The starting design is a 64-residue minibinder that lies against a phosphoesterase from Bacilli, meeting it mainly through its first strand, its second helix and the adjoining loops. All structures and effects described here are predictions, and none rests on a binding measurement.

Target sequence: MNVLIISDSHGLEEELQTIAKRHEAEVDLMIHCGDSELETRHPALEPYAVVKGNCDFAGDFKDELLLNADSRKILVTHGHLHGIKETLLNVYYRAEELGADIICFGHSHIAGSEVLREKLMINPGSIRLPRVRRTESYAILTLENDAATVRFYDQAGNEIEDLQNRVTL

Starting binder sequence: MTIEEMKEKGKLLRKQPAETPEDAEAFARFYSRGGSEDVLQGVEPTEDEISVMLFEIDPEDLNQ

Modelled complex:
């Protein structure tokens, strides 16, 4: 199972479509973790399951989504409602309440992935306004039985190999 | 590089409290993979607080 994860695109349109088309044959699910700054039915968002970020004032996006990925559950939230800039634990506790195994979020624009206690935490970074690492990024999660691999890519689709993480769930 | 060296040579970018040393180590791993060569993370326990600190370090200081 392959999941494309993008976030914090802040008004980008063609780039979202290009990335979706690049991976459409290999991914089963596409997620946008918020701050698209586009209307809910904008064509660029069509391939993506989208949540509301703190910069999304128009539209009727949901604040969170709970998605199935094989036998796993993915919580998708922007993270601003859980203070992820101050701690990862609040969004972890929300995922625990919902029975999610994987949390995809954005907001900080800092790309990263790691197991926190028993849950896989993923921030794809920002495809427009990256923080800490200055390369725009998105991620692909690969689920194979108990194994999870998170790979990160720049906007041109080149893998950012030092961000790759392989974990057992 | 030690956290004390980071404090001497670096600029603090972010401080994020954790509940346990294990959580702090996970936070540090999360941020260190996302960092550049110029950005390091350390864990600093105090009497009542454990935190992950993110520093910007001059590249010349990383080679010492």
């Amino acid at each position: 199972m392959n999941v494309l994860i993008i976030s914090d695109s802040h008004g980008l349109e063609e780039e979202l479509q290009t990335i979706a088309k690049r991976h459409e044959a290999e991914v089963d699910l596409m997620i946008h973790c918020g701050d698209s700054e586009l209307e809910t039915r904008h064509p660029a968002l069509e391939p993506y399951a989208v949540v509301k970020g703190n910069c999304d004032f128009a539209g009727d996006f949901k604040d969170e989504l709970l998605l199935n990925a094989d036998s796993r559950k993915i919580l998708v939230t922007h993270g601003h409602l859980h203070g992820i800039k101050e701690t990862l634990l609040n969004v972890y506790y929300r995922a625990e309440e919902l029975g999610a195994d994987i949390i995809c979020f954005g907001h900080s624009h800092i790309a990263g992935s790691e197991v926190l206690r028993e849950k896989l935490m993923i921030n794809p970074g920002s495809i427009r306004l990256p923080r800490v690492r200055r390369t725009e990024s998105y991620a692909i999660l690969t689920l194979e039985n108990d194994a999870a691999t998170v790979r990160f890519y720049d906007q041109a689709g080149n893998e950012i190999e030092d961000l790759q993480n392989r974990v057992t769930l | 590089m030690t956290i004390e060296e980071m404090k001497e040579k670096g600029k603090l970018l972010r401080k994020q409290p954790a509940e346990t040393p294990e959580d702090a180590e996970a936070f540090a791993r999360f941020y260190s993979r996302g960092g550049s060569e110029d950005v390091l993370q350390g864990v600093e326990p105090t009497e009542d607080e454990i935190s992950v600190m993110l520093f910007e370090i001059d590249p010349e200081d990383l080679n010492q």

On the binder's first strand, Arg14 and Gln16 hydrogen-bond to the target backbone around Lys85. The second helix lays Phe27 and Phe30 against a largely nonpolar target surface that includes Leu88, Leu89, Phe105, Leu116 and Met121. Salt bridges join binder Glu19 and Asp23 to target Arg117, binder Arg29 and Arg33 to target Glu114, and binder Glu56 to target Arg134. Each mutant is compared with the parent sequence, meaning the best design at that point, and only improvements are carried forward.

The change F30I replaces a second-helix ring that contacts target Leu88, Phe105, Met121 and the stretch from Gly112 to Glu114. With it, the binder is predicted to grip the target less well. The mutant cannot be placed reliably; a shorter, branched side chain probably fails to fill the ring's space.

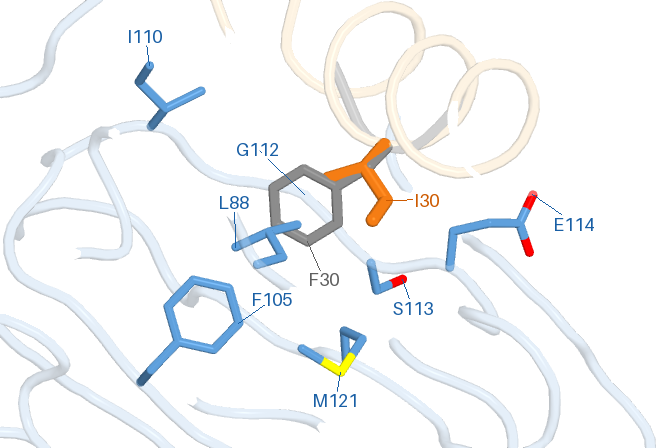
F30I near target Leu88, Phe105 and Met121, with the old side chain gray, the new one orange and target residues blue. Each close-up shows one of several predicted models, with close polar atoms joined by dashes; the text counts only contacts that most of the models share.

On the same helix, F27S puts a small polar group in place of a ring resting on target Leu88, Leu89 and Leu116. Versus the parent sequence, this mutant is predicted to bind worse. Its position on the target is uncertain, but serine would presumably leave the leucines poorly covered.

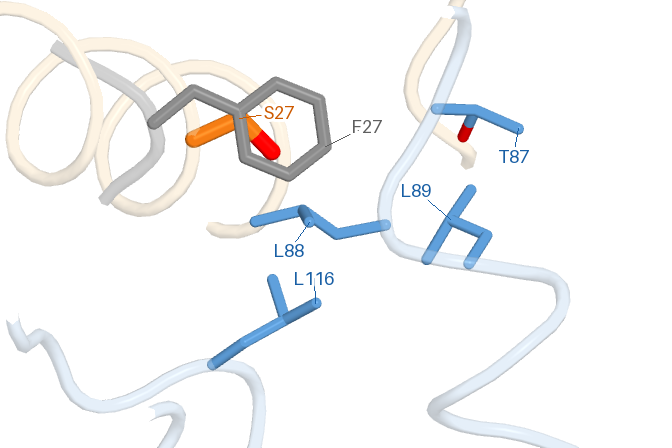
F27S with target Leu88, Leu89 and Leu116.

G34I adds a side chain to a loop glycine that only grazes target Ala111, Val132, Arg133 and Leu163. It would seem to leave predicted affinity lower. No dependable bound arrangement emerges. Isoleucine may crowd the site, or the loop may need a backbone conformation that glycine adopts more easily.

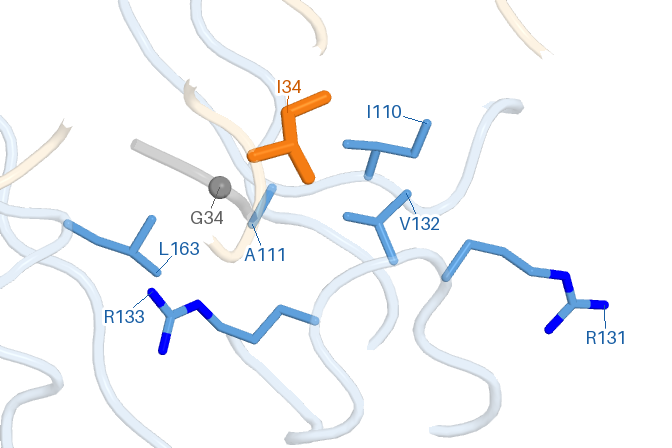
G34I laid onto the earlier design's pose, beside target Ala111, Val132, Arg133 and Leu163.

F27A trims the ring over target Leu88, Leu89 and Leu116 to a methyl group. With this change, the binder is expected to hold the target more weakly. Its placement is unresolved. Since alanine is nonpolar, the result suggests that lost bulk matters here, apart from any cost of serine's polarity.

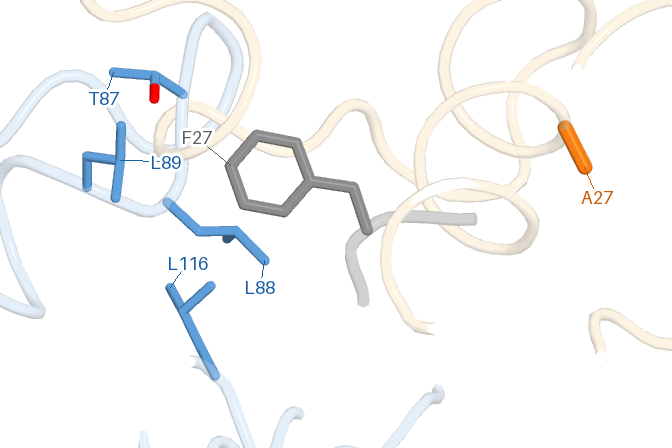
F27A laid onto the earlier design's pose, beside target Leu88, Leu89 and Leu116.

P17T alters a first-strand proline in marginal contact with target Glu86 and Thr87. Versus the parent sequence, the mutant is predicted to bind far better, and it becomes the new parent. Binder Thr17 forms a backbone-to-backbone hydrogen bond with target Glu86, and its backbone also bonds to target Thr87, although binder Gln16 no longer leans on Glu86. Proline lacks an amide hydrogen and restricts the chain, so its removal plausibly lets the strand pair with the target. The gain may owe little to threonine's own side chain.

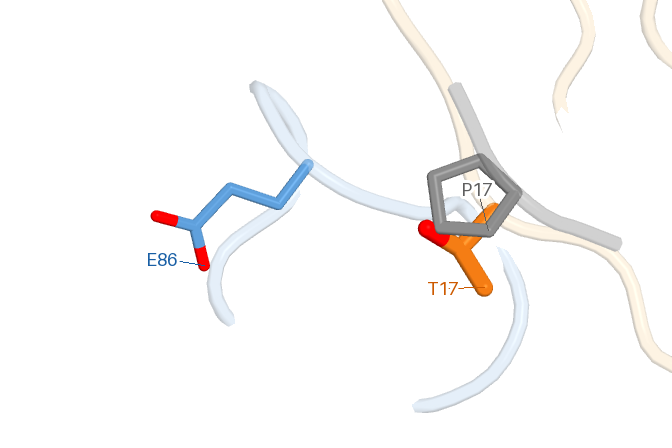
P17T with target Glu86.

Q16W replaces the neighbouring glutamine, which in this parent touches target Thr87 and hydrogen-bonds to the backbone of Ile84, Lys85 and Leu88. The change appears to leave computed affinity lower. Tryptophan keeps the bonds to target Ile84 and Lys85 and meets Glu86 and Ile110, but the bond to Leu88 disappears, and binder Phe27 loses target Leu89. A slender amide seems to fit this backbone better than a bulky indole.

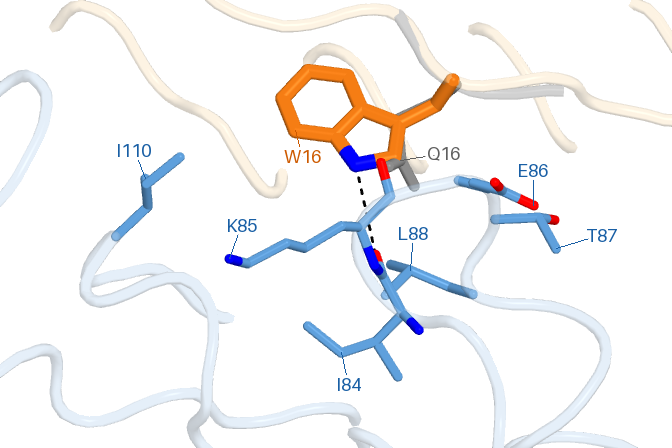
Q16W with target Ile84 through Leu88 and Ile110.

R33H changes a loop arginine that pairs with target Glu114 and lies against Leu163 and Asn165. With histidine, the binder's predicted grip is about the same, and the parent stands. The new residue only skims the target, while binder Val39 gains contact with target Val132. The arginine's interactions are apparently dispensable, or are offset by that gain.

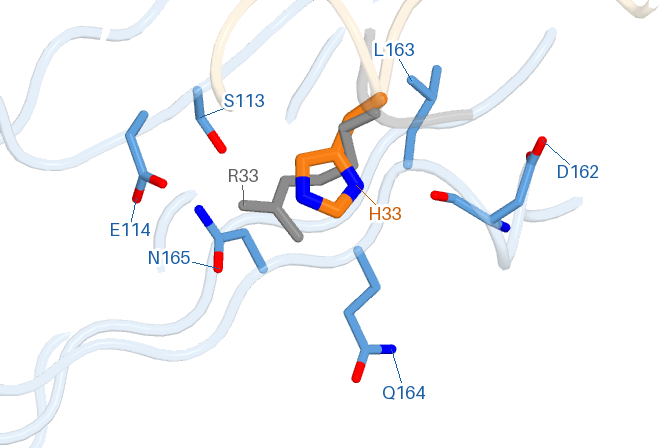
R33H with target Glu114, Leu163 and Asn165.

F27W enlarges the ring that covers target Leu88, Leu89 and Leu116. Against the parent sequence, this mutant is predicted to bind far worse. Of those leucines, tryptophan retains only Leu88, and binder Phe30 loses target Leu88 and Asn123. The larger ring probably cannot seat in the same space and disturbs its neighbour on the helix.

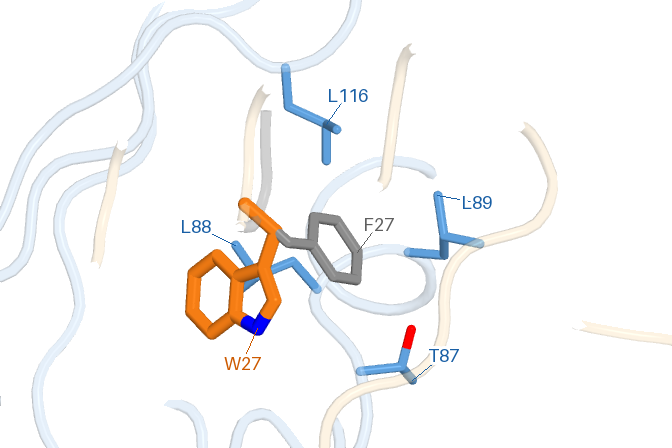
F27W with target Leu88, Leu89 and Leu116.

E47P places proline at a loop position with no persistent target contact. It would seem to leave predicted affinity where it was, and is not kept. Proline makes no lasting contact either. Elsewhere, binder Val39 meets target Val132 and binder Arg14 approaches the like-charged target Arg131, with no evident net effect.

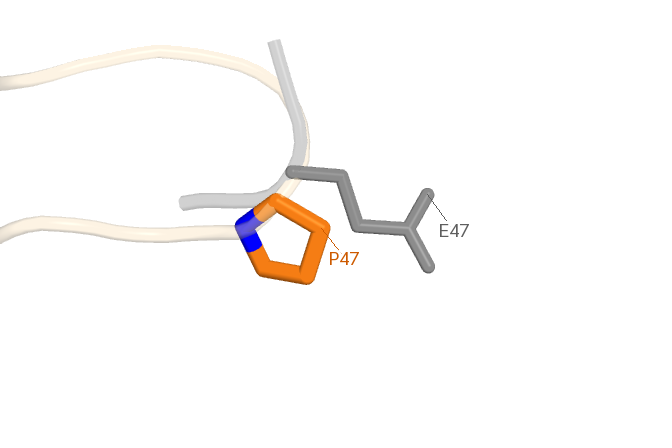
E47P, with no target residue close enough to be drawn.

F27Q offers target Leu88, Leu89 and Leu116 a flexible amide in place of the phenyl ring. With it, the binder is predicted to grip less well. Glutamine touches target Leu88 and hydrogen-bonds to its backbone but gives up the other leucines, and binder Gln16 loses its bond to target Lys85. Together with serine, alanine and tryptophan, it suggests that this patch favors both the size and the nonpolar character of phenylalanine.

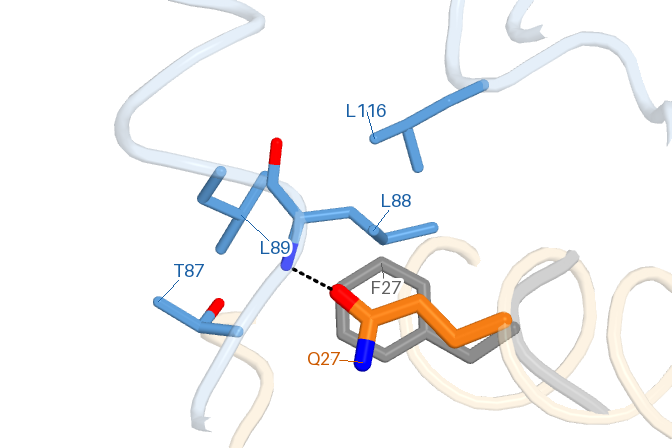
F27Q with target Leu88, Leu89 and Leu116.

D23T removes the charge from a second-helix aspartate that contacts target Leu116 and forms a salt bridge with Arg117. Relative to the parent sequence, modelled binding is worse. Threonine touches target Leu89 and Leu116 and hydrogen-bonds to Arg117, but binder Ala26 and Phe27 both lose Leu116. The cost may reflect the missing charge pair, looser helix packing, or both.

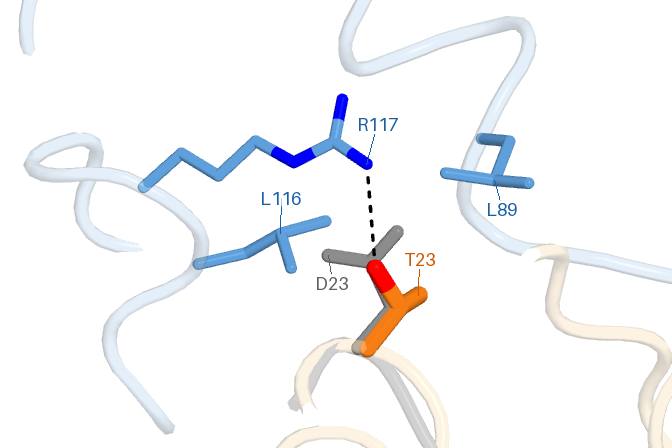
D23T with target Leu89, Leu116 and Arg117.

R29A shortens a second-helix arginine that lies along target Glu114 and pairs with its charge. Computed affinity appears to stay where it was, so arginine remains. Alanine still touches the glutamate, and binder Val39 picks up target Val132. The salt bridge may be worth little, as is common where water competes for charged groups.

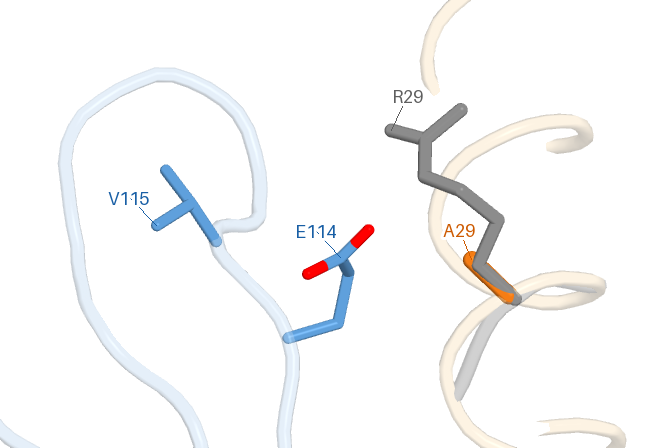
R29A with target Glu114 and Val115.

G35L replaces a loop glycine that brushes target Arg133. With leucine, the binder is predicted to grip better, and the change joins P17T in the parent sequence. Leucine itself makes only glancing contact with target Val132 and Arg133. However, binder Leu13 now meets target Val132, binder Arg33 bonds to the backbone of target Ser113, and a backbone hydrogen bond to target Arg133 is gained at binder Tyr31 and lost at Gly34. The benefit therefore looks indirect, perhaps arising from a resettled loop.

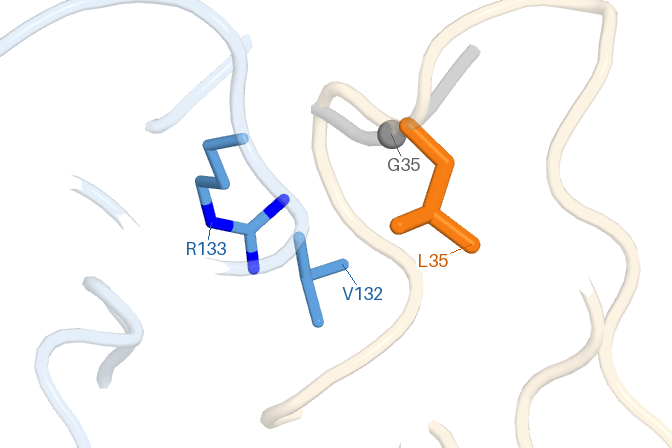
G35L with target Val132 and Arg133.

D38E lengthens a loop aspartate that forms a salt bridge with target Arg134. Versus the parent sequence, the mutant is expected to bind about equally well, and it is set aside. Glutamate scarcely reaches that arginine, and binder Ser36 loses its hydrogen bond to it, which suggests that neither polar link contributes much.

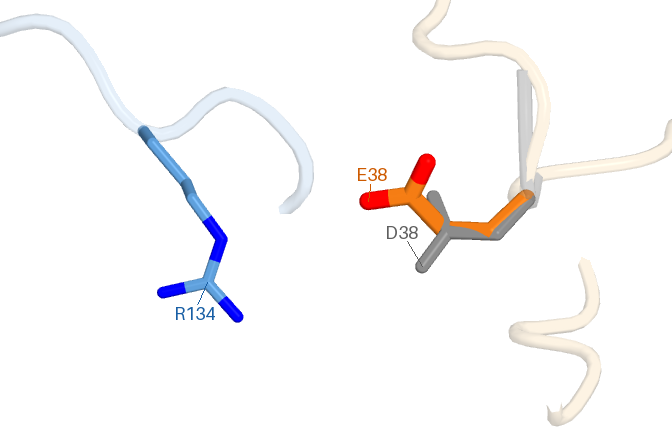
D38E with target Arg134.

D23W substitutes a large aromatic group for the aspartate beside target Leu116 and Arg117. It would seem to leave predicted affinity far lower. No trustworthy placement is obtained. Tryptophan, like threonine, cannot form the salt bridge, and its bulk may also keep the helix from seating.

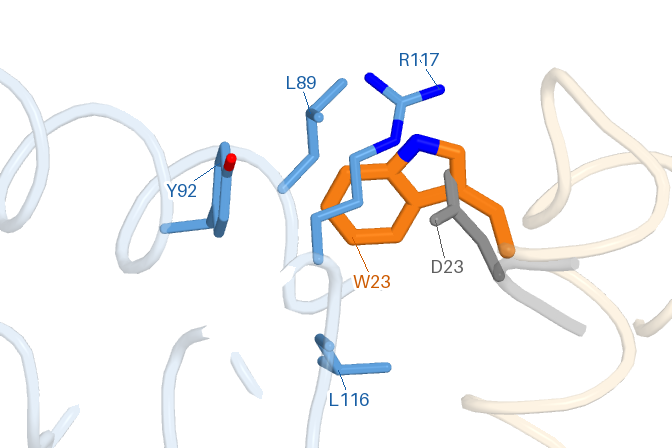
D23W with target Leu89, Tyr92, Leu116 and Arg117.

S36P replaces the loop serine that hydrogen-bonds to target Arg134. With proline, the binder is predicted to hold the target better, and this mutant becomes the parent sequence. The ring rests against the same arginine in place of the hydrogen bond. Proline may also stiffen the loop in a shape suited to binding, whereas at binder position 17 it seemed to obstruct backbone pairing.

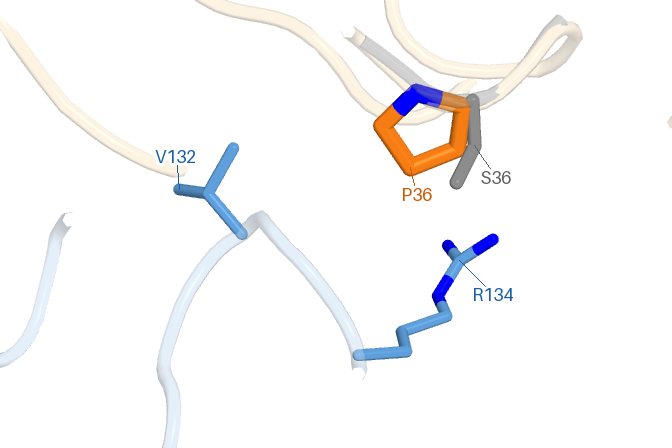
S36P with target Val132 and Arg134.

E19D shortens a loop glutamate that touches target Leu89, hydrogen-bonds to Tyr93 and pairs with Arg117. Compared with the parent sequence, predicted binding is about equal, and glutamate stays. Aspartate keeps only the leucine contact. The lost polar links may matter little because binder Asp23 still engages target Arg117.

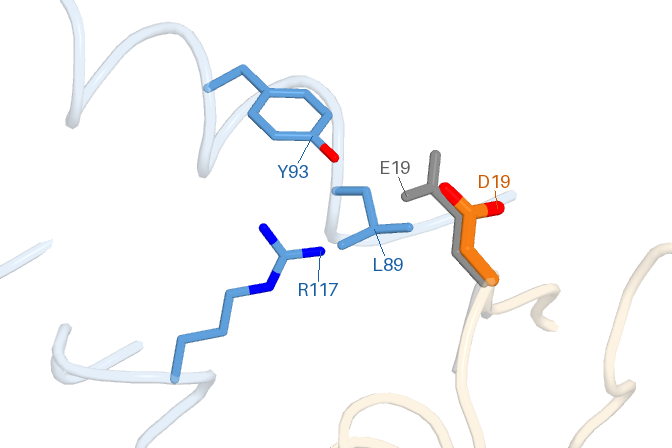
E19D with target Leu89, Tyr93 and Arg117.

F30H puts a smaller, polar ring where phenylalanine contacts target Leu88, Phe105, Gly112 to Glu114, Met121 and Asn123. The change appears to leave modelled affinity far lower. Histidine makes hydrogen bonds with the backbone of target Gly112, Ser113 and Met121, but loses Phe105, Asn123 and a backbone bond to Arg133. Binder Gln16 also releases target Lys85. The new bonds probably cannot repay the lost packing and the cost of burying a polar ring.

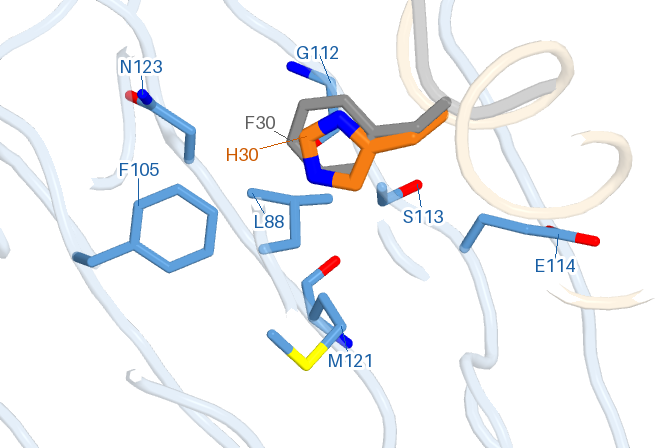
F30H with target Leu88, Phe105, Gly112, Met121 and Asn123.

L13G removes a first-strand side chain that rests on target Val132. With glycine, the binder is predicted to grip far worse. That contact vanishes and the binder shifts: its Arg14 loses target Ile110, its Gln16 loses the bonds to target Ile84 and Lys85, and its Phe27 gains target Glu86 and Thr87. Leucine likely helps position the strand, through both its packing and a less flexible backbone.

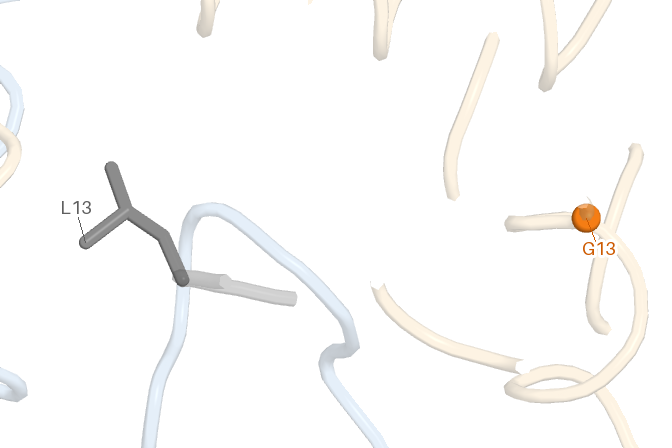
L13G with the old binder laid onto the new pose and no target residue close enough to be drawn.

The best design overall carries P17T, G35L and S36P. It is predicted to bind far better than the starting design, and its interface is modelled with confidence.

Final binder sequence: MTIEEMKEKGKLLRKQTAETPEDAEAFARFYSRGLPEDVLQGVEPTEDEISVMLFEIDPEDLNQ

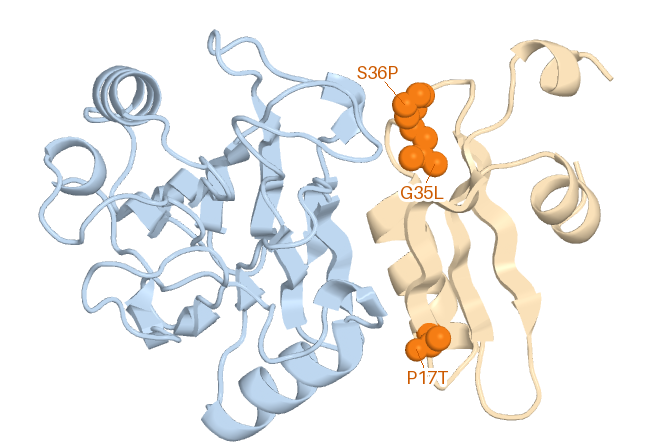
The final complex, with the target pale blue, the binder pale orange and the side chains changed by P17T, G35L and S36P as orange spheres.

For this target, the predictions favor a binder with phenylalanine at position 27, over target Leu88, Leu89 and Leu116, and at position 30, against target Phe105 and Met121. They also favor aspartate at binder position 23, paired with target Arg117. The first strand does best with Leu13 against target Val132, Gln16 bonded to the target backbone, and a residue such as threonine at position 17 whose backbone can pair with target Glu86. In the binder loop near target Arg133 and Arg134, the preferred run is Gly34, Leu35 and Pro36. The salt bridges from binder positions 19, 29, 33 and 38 can each be given up singly at little predicted cost. The predictions argue against smaller or more polar replacements for either phenylalanine, tryptophan at 16, 23 or 27, loss of the charge at 23, isoleucine at 34, and glycine at 13 or proline at 17 in the strand that meets the target.